Side-chain replacements in an antibody Fv modelled against a Bifidobacterium IrrE-like protein

The starting design is an antibody Fv that sits across the N-terminal helix of its target, an IrrE N-terminal-like domain-containing protein from Bifidobacterium, possibly represented here by a single domain. All structures and binding outcomes below come from computation, and none has been measured.

Target sequence: MIDIESLAWTWARVVTLPMEVGIQGAFDRDTSTIFLADDLSDVQRSCVLAHEISHAKHRDHGCYGHGSPMERRADMDAARLLINPFEYAAAEVVCDNAIWLARELNVMPYIVHAYREWLYEHPEKANNLCRFDYF

Starting design: VH: EVQLVQSGAEVKKPGESLKISCKGSGYSFTNYLIGWVRQMPGKGLEWMGIIDTDDSETRYSPSFQGQVTISADKSITTAYLQWSSLKASDTAMYYCARNEVSGNINRYDLWGQGTLVTVSS VL: DIVMTQTPLSSPVTLGQPASISCRSSQSLYAPTKGNLLSWLQQRPGQPPRLLIYEASNRFSGVPDRFSGSGAGTDFTLKISRVEAEDVGVYYCMQLWDPPRTFGGGTKVEIK

A model of the two together, with the target as the first chain:
Amino acid sequence: MIDIESLAWTWARVVTLPMEVGIQGAFDRDTSTIFLADDLSDVQRSCVLAHEISHAKHRDHGCYGHGSPMERRADMDAARLLINPFEYAAAEVVCDNAIWLARELNVMPYIVHAYREWLYEHPEKANNLCRFDYF
Amino acid sequence: EVQLVQSGAEVKKPGESLKISCKGSGYSFTNYLIGWVRQMPGKGLEWMGIIDTDDSETRYSPSFQGQVTISADKSITTAYLQWSSLKASDTAMYYCARNEVSGNINRYDLWGQGTLVTVSS
Amino acid sequence: DIVMTQTPLSSPVTLGQPASISCRSSQSLYAPTKGNLLSWLQQRPGQPPRLLIYEASNRFSGVPDRFSGSGAGTDFTLKISRVEAEDVGVYYCMQLWDPPRTFGGGTKVEIK
Repeated sequence: MIDIESLAWTWARVVTLPMEVGIQGAFDRDTSTIFLADDLSDVQRSCVLAHEISHAKHRDHGCYGHGSPMERRADMDAARLLINPFEYAAAEVVCDNAIWLARELNVMPYIVHAYREWLYEHPEKANNLCRFDYF
Repeated sequence: EVQLVQSGAEVKKPGESLKISCKGSGYSFTNYLIGWVRQMPGKGLEWMGIIDTDDSETRYSPSFQGQVTISADKSITTAYLQWSSLKASDTAMYYCARNEVSGNINRYDLWGQGTLVTVSS
Repeated sequence: DIVMTQTPLSSPVTLGQPASISCRSSQSLYAPTKGNLLSWLQQRPGQPPRLLIYEASNRFSGVPDRFSGSGAGTDFTLKISRVEAEDVGVYYCMQLWDPPRTFGGGTKVEIK
């Protein structure tokens, strides 16, 4: 199983430090560095780091004025990285509430929402999870 | 058996194209990254770049950016290194290596046998 | 790019005697929570490299316990406590702290 911390160091440097209120993470293309706030819970850190790995892989420019398309892609990439499709399908059969799923899958709720958005855009993937062996 | 098996040695002329392969077997191919390393005759090792085998995203060493293309086909568990126009200075041994990123670990734990590329007039 | 400097370039050793190889990086390889991102590789004559040590001091599976790694920050050492004939080859340190990854120039271990 891929370890998010180890994967991040493949694509960028990782620096943890105090950040301004409301900022949990950032990627700086010029220095190839992922910055993470030092006050994140373990779950928050994993989700923020998975999000920033997407920026690092794509060498996104840190001008947050590029808008929601890059941030939306980063959330979907993070969701696909953090959520195992088999575990998601099994958990959703038990309960389809997004907050419950987030707790069950050990991710933040916005990651569950991003994963569902990705499934909605790829209905062949959603059908395969529901109809076929997960392997 | 867990292994990386590379394509055979190549003898080419300057200006020709080439694509060499690295097939992973005996393990879950998309759970690992694949890096490429050059060793020029009588010289040390040089990291060329890496590919995430699941989404095909790549990172190149600045020295190799624009000089080669790294790619993968996960349906046949194979990574590739290719040149559009070979130069004599591309004569070297080329290795693929598996990058393990699991359990708070980052290491190159499995290496292919190498592909010797000779480029001469 | 991080420059990795290995010494010595060549280490002729009598069978059964120790060998010690030094690797120095141009900047610290320490990453909080990860440790020192330094690997040691062995390349026997005519063979591909193989992993010996990862994260400065951890022996990879199947590596004999006569191999040990130590060091931190910018200074690292690979030791072979009793050199055997099969240990002949070139040894490389490799940093995994920063892309691009970089290697030391290599140290040739040979039997005198």

Numbering runs sequentially along each chain. Binder residues are marked VH or VL, and unmarked residues belong to the target. The third VH loop lies along Ile2, Asp3, Ser6, Leu7 and Thr10, while the second reaches Trp11 and the stretch from Ala56 to Arg59. The VL loops gather around Trp9 and Arg13. Each trial modifies the template, meaning the best design so far.

The first trial changes VH Val101 to Phe and VL Lys34 to Val. The original valine rests against Ile2, Ser6 and Leu7 and shares a backbone hydrogen bond with Asp3; the lysine forms a salt bridge with Asp3 and a hydrogen bond with Ser6. Once these replacements are introduced, the Fv becomes a weaker binder in the prediction, and the template stands. The phenylalanine keeps the packing and the new valine touches Glu5, but all three polar links disappear. Their loss probably outweighs new contacts from VH Leu33 to Thr10 and VL Thr33 to Glu5.

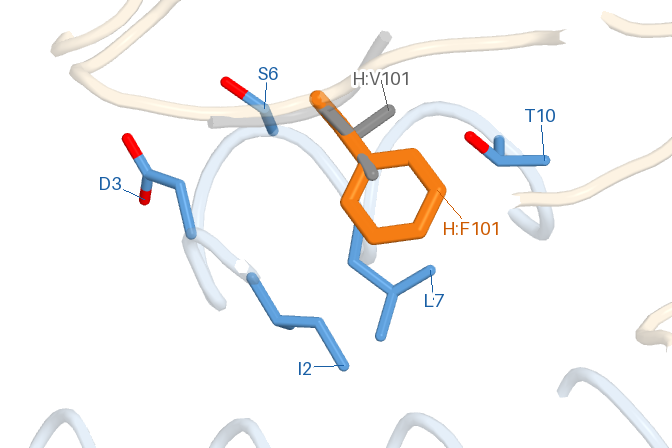
VH Val101 to Phe beside target Ile2, Asp3, Ser6, Leu7 and Thr10, with the old side chain gray, the new one orange and the target residues blue. The close-ups each come from a single predicted structure, whose polar contacts are dashed; only those that persist from model to model count as bonds in the text.

The second trial changes VH Ile105 to Lys and VL Leu37 to Met. The isoleucine backbone hydrogen-bonds to Ser6, and the leucine lies against Trp9. If tested, this pair is expected to come out ahead of the template, and both replacements are carried forward. Both contacts persist, and VL Lys34 now also leans on Trp9. Flexible methionine may let its neighbours settle around the indole ring, although its contribution cannot be separated from that of VH Lys105.

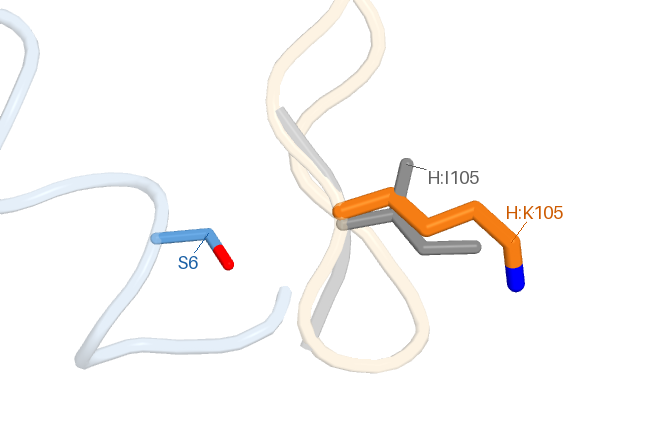
VH Ile105 to Lys, with target Ser6.

The third trial changes VH Arg59 to Gln and VH Ser102 to Ile. The arginine lies against Trp11 and hydrogen-bonds to the backbones of Trp11 and Ala56, despite the nearby positive charge of target Arg59; the serine grazes Met1 and Asp3. Carrying both replacements, the binder is severely impaired in predicted binding, and neither is kept. No reliable placement emerges, so new contacts cannot be described. Glutamine may be too short to reproduce the arginine's bonds, but the isoleucine could also contribute.

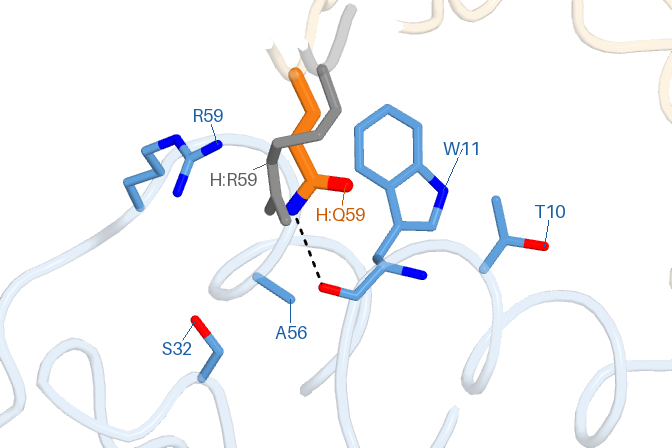
VH Arg59 to Gln, with target Thr10, Trp11, Ser32, Ala56 and Arg59.

The fourth trial changes VH Asn31 to Ser and VH Gly103 to Arg. The asparagine brushes Met1 and Ile2, and the glycine Met1 and Asp3. In short, the prediction is much worse binding, and the template stays. The model cannot settle on a bound arrangement, which such faint original contacts do not explain. One possibility is that the loop needs glycine's small size or backbone freedom.

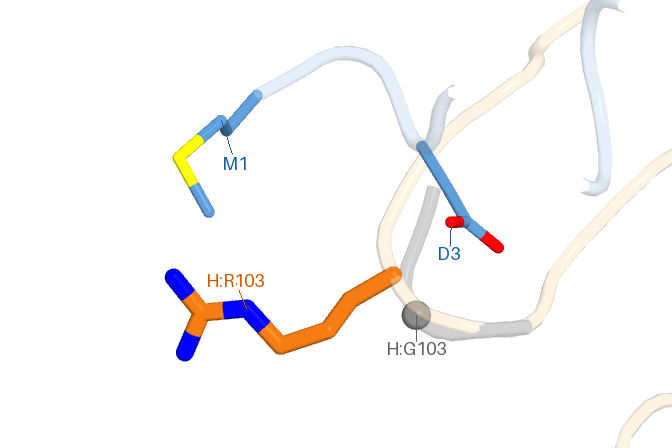
VH Gly103 to Arg, near target Met1 and Asp3.

The fifth trial changes VH Asp52 to Met. The aspartate sits against Trp11 and forms a salt bridge with Lys57. As far as modelled binding goes, the replacement is strongly detrimental and is dropped. The variant has no dependable position on the target. Methionine is longer and uncharged, which suggests that this site needs a compact partner for the lysine's charge.

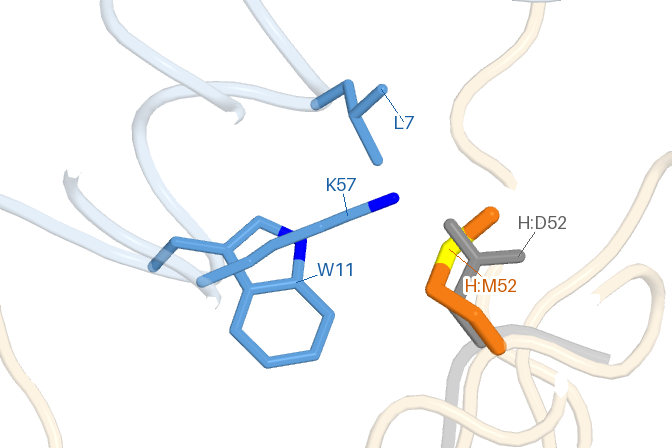
VH Asp52 to Met, overlaid on the template's pose, with target Leu7, Trp11 and Lys57.

The sixth trial changes VH Asn104 to Gly and VL Trp97 to Phe. In the template, the asparagine backbone hydrogen-bonds to Asp3, and the tryptophan contacts Trp9 and Arg13. With these introduced, the Fv is predicted to bind more tightly and becomes the template. Phenylalanine retains both contacts, glycine only skims Asp3 and Ser6, and VL Gln27 gains a hydrogen bond to Arg13. The smaller ring may give Arg13 room to reach this partner, or glycine may relax its loop.

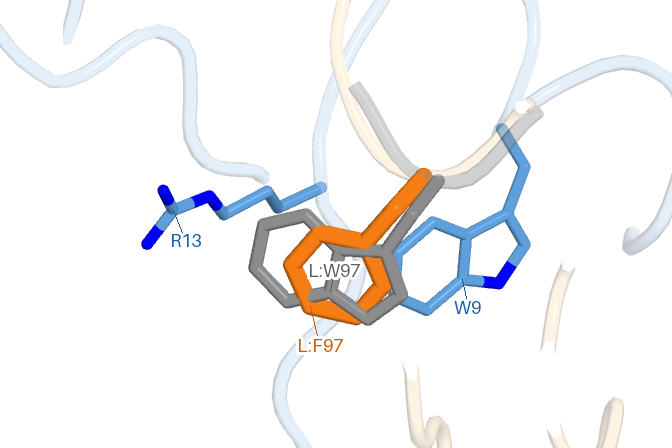
VL Trp97 to Phe, with target Trp9 and Arg13.

The seventh trial changes VH Ser102 to Thr and VL Asn58 to Lys. The serine lightly touches Met1 and Asp3, while the asparagine has no lasting contact. If tested, the pair is expected to come out about level with the template, which is retained. Threonine rests against Met1, and the lysine finds no steady partner. Contact with a potentially mobile chain end may be worth little.

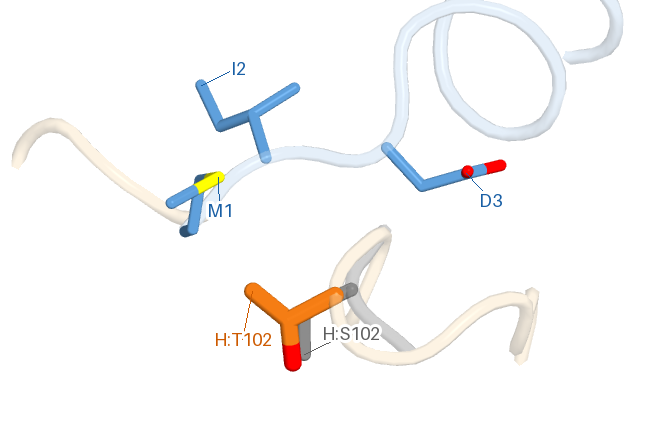
VH Ser102 to Thr, with target Met1, Ile2 and Asp3.

The eighth trial changes VH Ser28 to Thr, at a position without persistent target contact. Carrying it, the binder is essentially unchanged in computed binding, and the template stays. Threonine likewise engages nothing, so its extra methyl group presumably has no surface to cover.

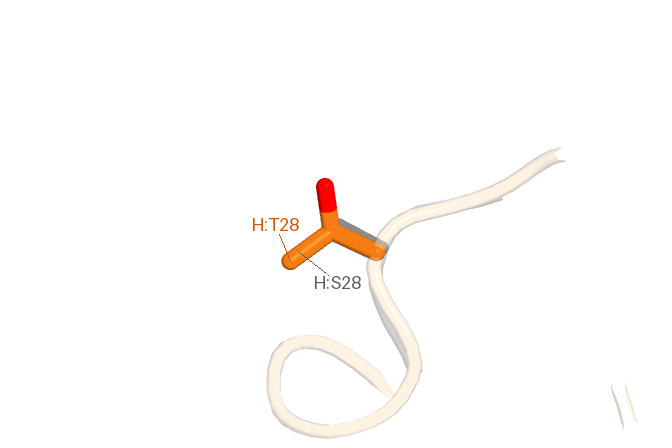
VH Ser28 to Thr, with no target residue near enough to be drawn.

The ninth trial changes VL Ala31 to Trp, where the alanine lies against Trp9. Put briefly, far worse binding is predicted, and the alanine is kept. No trustworthy complex is obtained. A space that suits a methyl group probably cannot hold an indole without displacing the target helix.

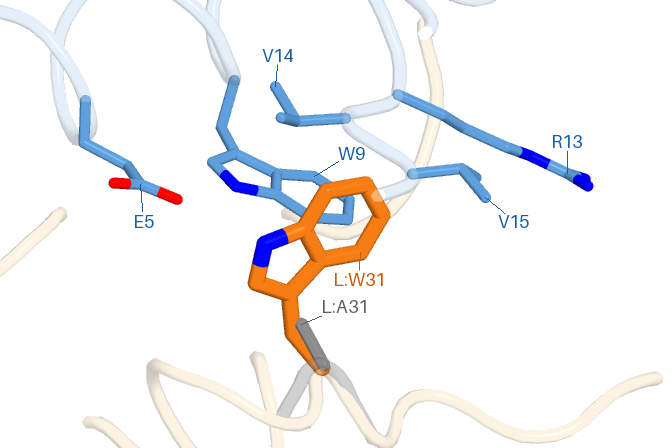
VL Ala31 to Trp, overlaid on the template's pose, with target Glu5, Trp9, Arg13, Val14 and Val15.

The tenth trial changes VH Val101 to Thr. The valine still contacts Ile2, Ser6 and Leu7 and bonds to the Asp3 backbone. For predicted binding, the replacement is highly detrimental and is discarded. Threonine keeps Ser6 and Leu7 but loses Ile2 and the backbone bond. VH Leu33 also parts from Leu7, and VL Lys34 loses its salt bridge, although the backbones of VH Gly103 and VH Gly104 now bond to Asp3. Because threonine and valine are similar in shape, the likely cause is a hydroxyl group placed among nonpolar side chains.

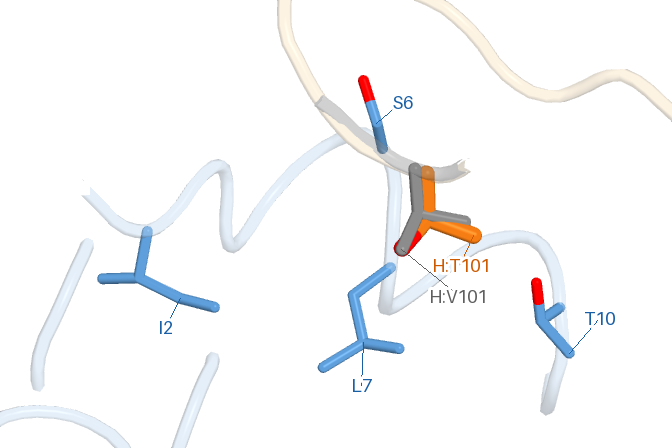
VH Val101 to Thr, with target Ile2, Ser6, Leu7 and Thr10.

The eleventh trial changes VH Asp52 to Phe and VH Lys105 to Pro. The aspartate adjoins Trp11 and pairs with Lys57, and the binder's lysine bonds to Ser6 through its backbone. Once both are introduced, the Fv becomes a far weaker binder in the model, and the template is unchanged. Its position on the target is unresolved. Losing the salt bridge would fit the earlier methionine result, though proline may also distort its loop.

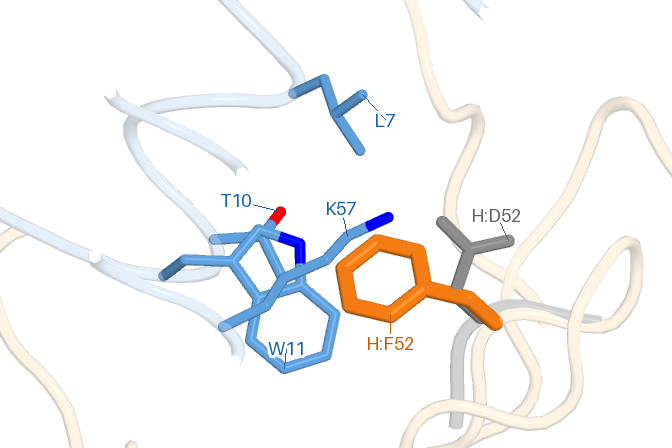
VH Asp52 to Phe, overlaid on the template's pose, with target Leu7, Thr10, Trp11 and Lys57.

The twelfth trial changes VH Asn99 to Ser, where the asparagine only just reaches Thr10. If tested, this variant is expected to come out ahead of the template, and it takes over that role. Serine makes no steady contact. VH Asn106 now presses against Ser6, while VL Lys34 gives up its own packing there and its salt bridge to Asp3. These exchanges do not clearly explain the gain; a smaller residue may let the loop seat more comfortably.

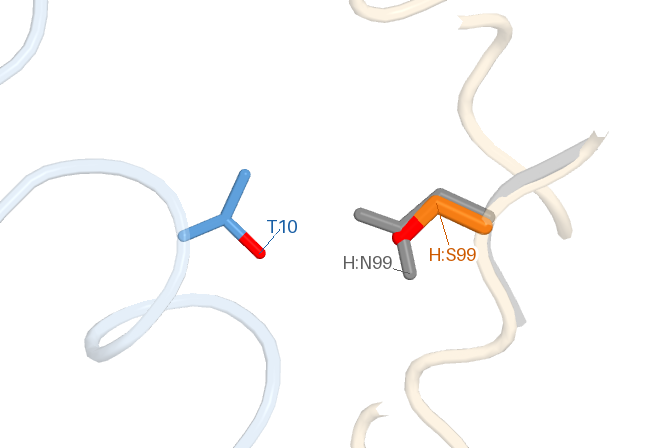
VH Asn99 to Ser, with target Thr10.

The thirteenth trial changes VH Glu100 to Asp and VH Ser102 to Thr. The glutamate has no stable contact, and the serine grazes Met1 and Asp3. Carrying both, the binder is about unchanged in predicted binding, so neither is adopted. The aspartate remains unengaged and the threonine again meets Met1. The VH Gly104 backbone bonds to Ser6, VL Thr33 lies against Glu5, and VL Lys34 regains its packing with Ser6. Such added contacts apparently need not yield a net benefit.

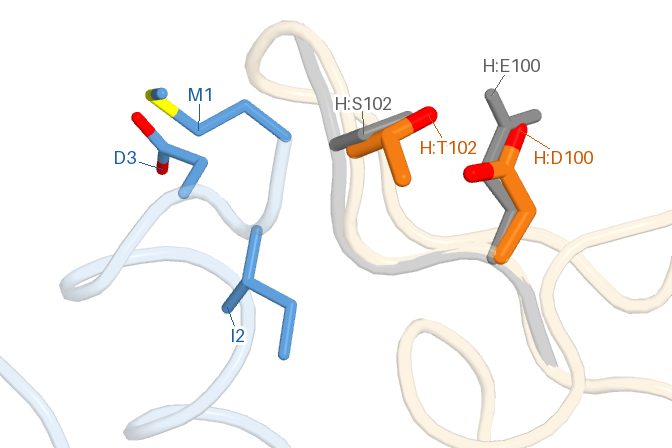
VH Ser102 to Thr and VH Glu100 to Asp, with target Met1, Ile2 and Asp3.

The fourteenth trial changes VH Glu57 to Ile and VH Ser102 to Thr. The glutamate lies along Lys57 and His58 and hydrogen-bonds to the latter; the serine brushes Met1 and Asp3. In brief, much worse binding is predicted, and the template stands. Isoleucine contacts Trp11, Lys57 and His58 without the hydrogen bond, and threonine scarcely reaches Met1. New contacts form with Thr10, and VH Asp54 pairs with Arg80, but VH Val101 loses Ile2 and Ser6, and VH Lys105 its bond to Ser6. Since the threonine was tolerated in other pairings, losing the glutamate is the likelier cause, perhaps by shifting the whole Fv.

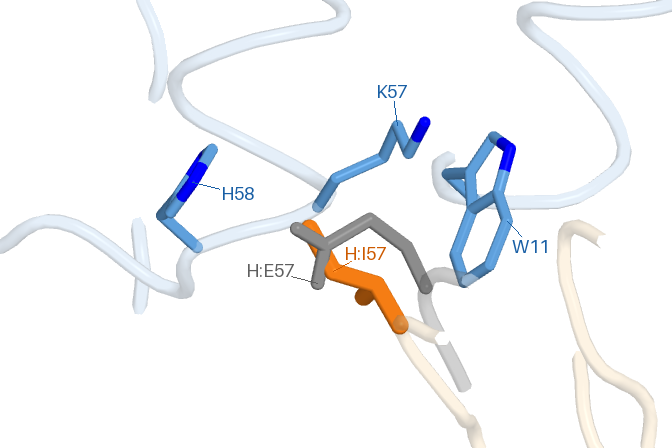
VH Glu57 to Ile, with target Trp11, Lys57 and His58.

The best design overall is that of the twelfth trial, carrying VH Ser99, VH Gly104, VH Lys105, VL Met37 and VL Phe97. It is predicted to bind far better than the start, and its interface is modelled with confidence.

Final design: VH: EVQLVQSGAEVKKPGESLKISCKGSGYSFTNYLIGWVRQMPGKGLEWMGIIDTDDSETRYSPSFQGQVTISADKSITTAYLQWSSLKASDTAMYYCARSEVSGGKNRYDLWGQGTLVTVSS VL: DIVMTQTPLSSPVTLGQPASISCRSSQSLYAPTKGNMLSWLQQRPGQPPRLLIYEASNRFSGVPDRFSGSGAGTDFTLKISRVEAEDVGVYYCMQLFDPPRTFGGGTKVEIK

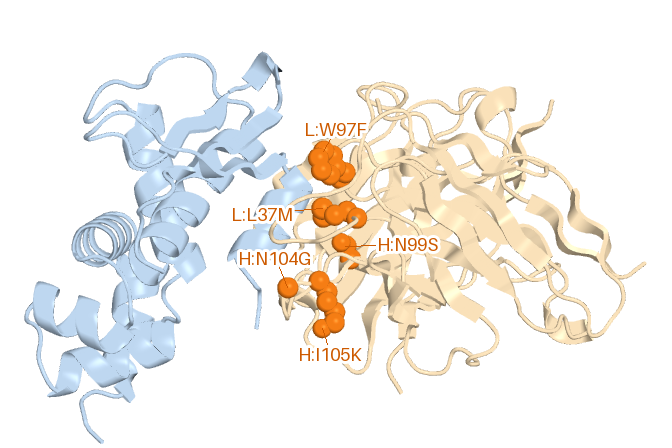
The final complex, with the target pale blue, the binder pale orange and side chains that differ from the start as orange spheres.

The predictions favor a close nonpolar fit along the target's first helix: valine at VH 101 against Ile2 and Leu7, leucine at VH 33 against Leu7 and Trp11, and a small VL Ala31 beside VL Met37 and VL Phe97 around Trp9. Polar partners flank this core. Acidic side chains at VH 52, 55 and 57 meet Lys57 and His58, VL Gln27 and VL Asp98 hold Arg13, and VH Arg59, VH Asn106 and VL Arg101 bond to the target backbone. Small residues appear to suit VH 99, 103 and 104, although only the first is examined alone. The predictions argue against bulk at VL 31, polarity at VH 101, and hydrophobic side chains in place of the acids at VH 52 and 57.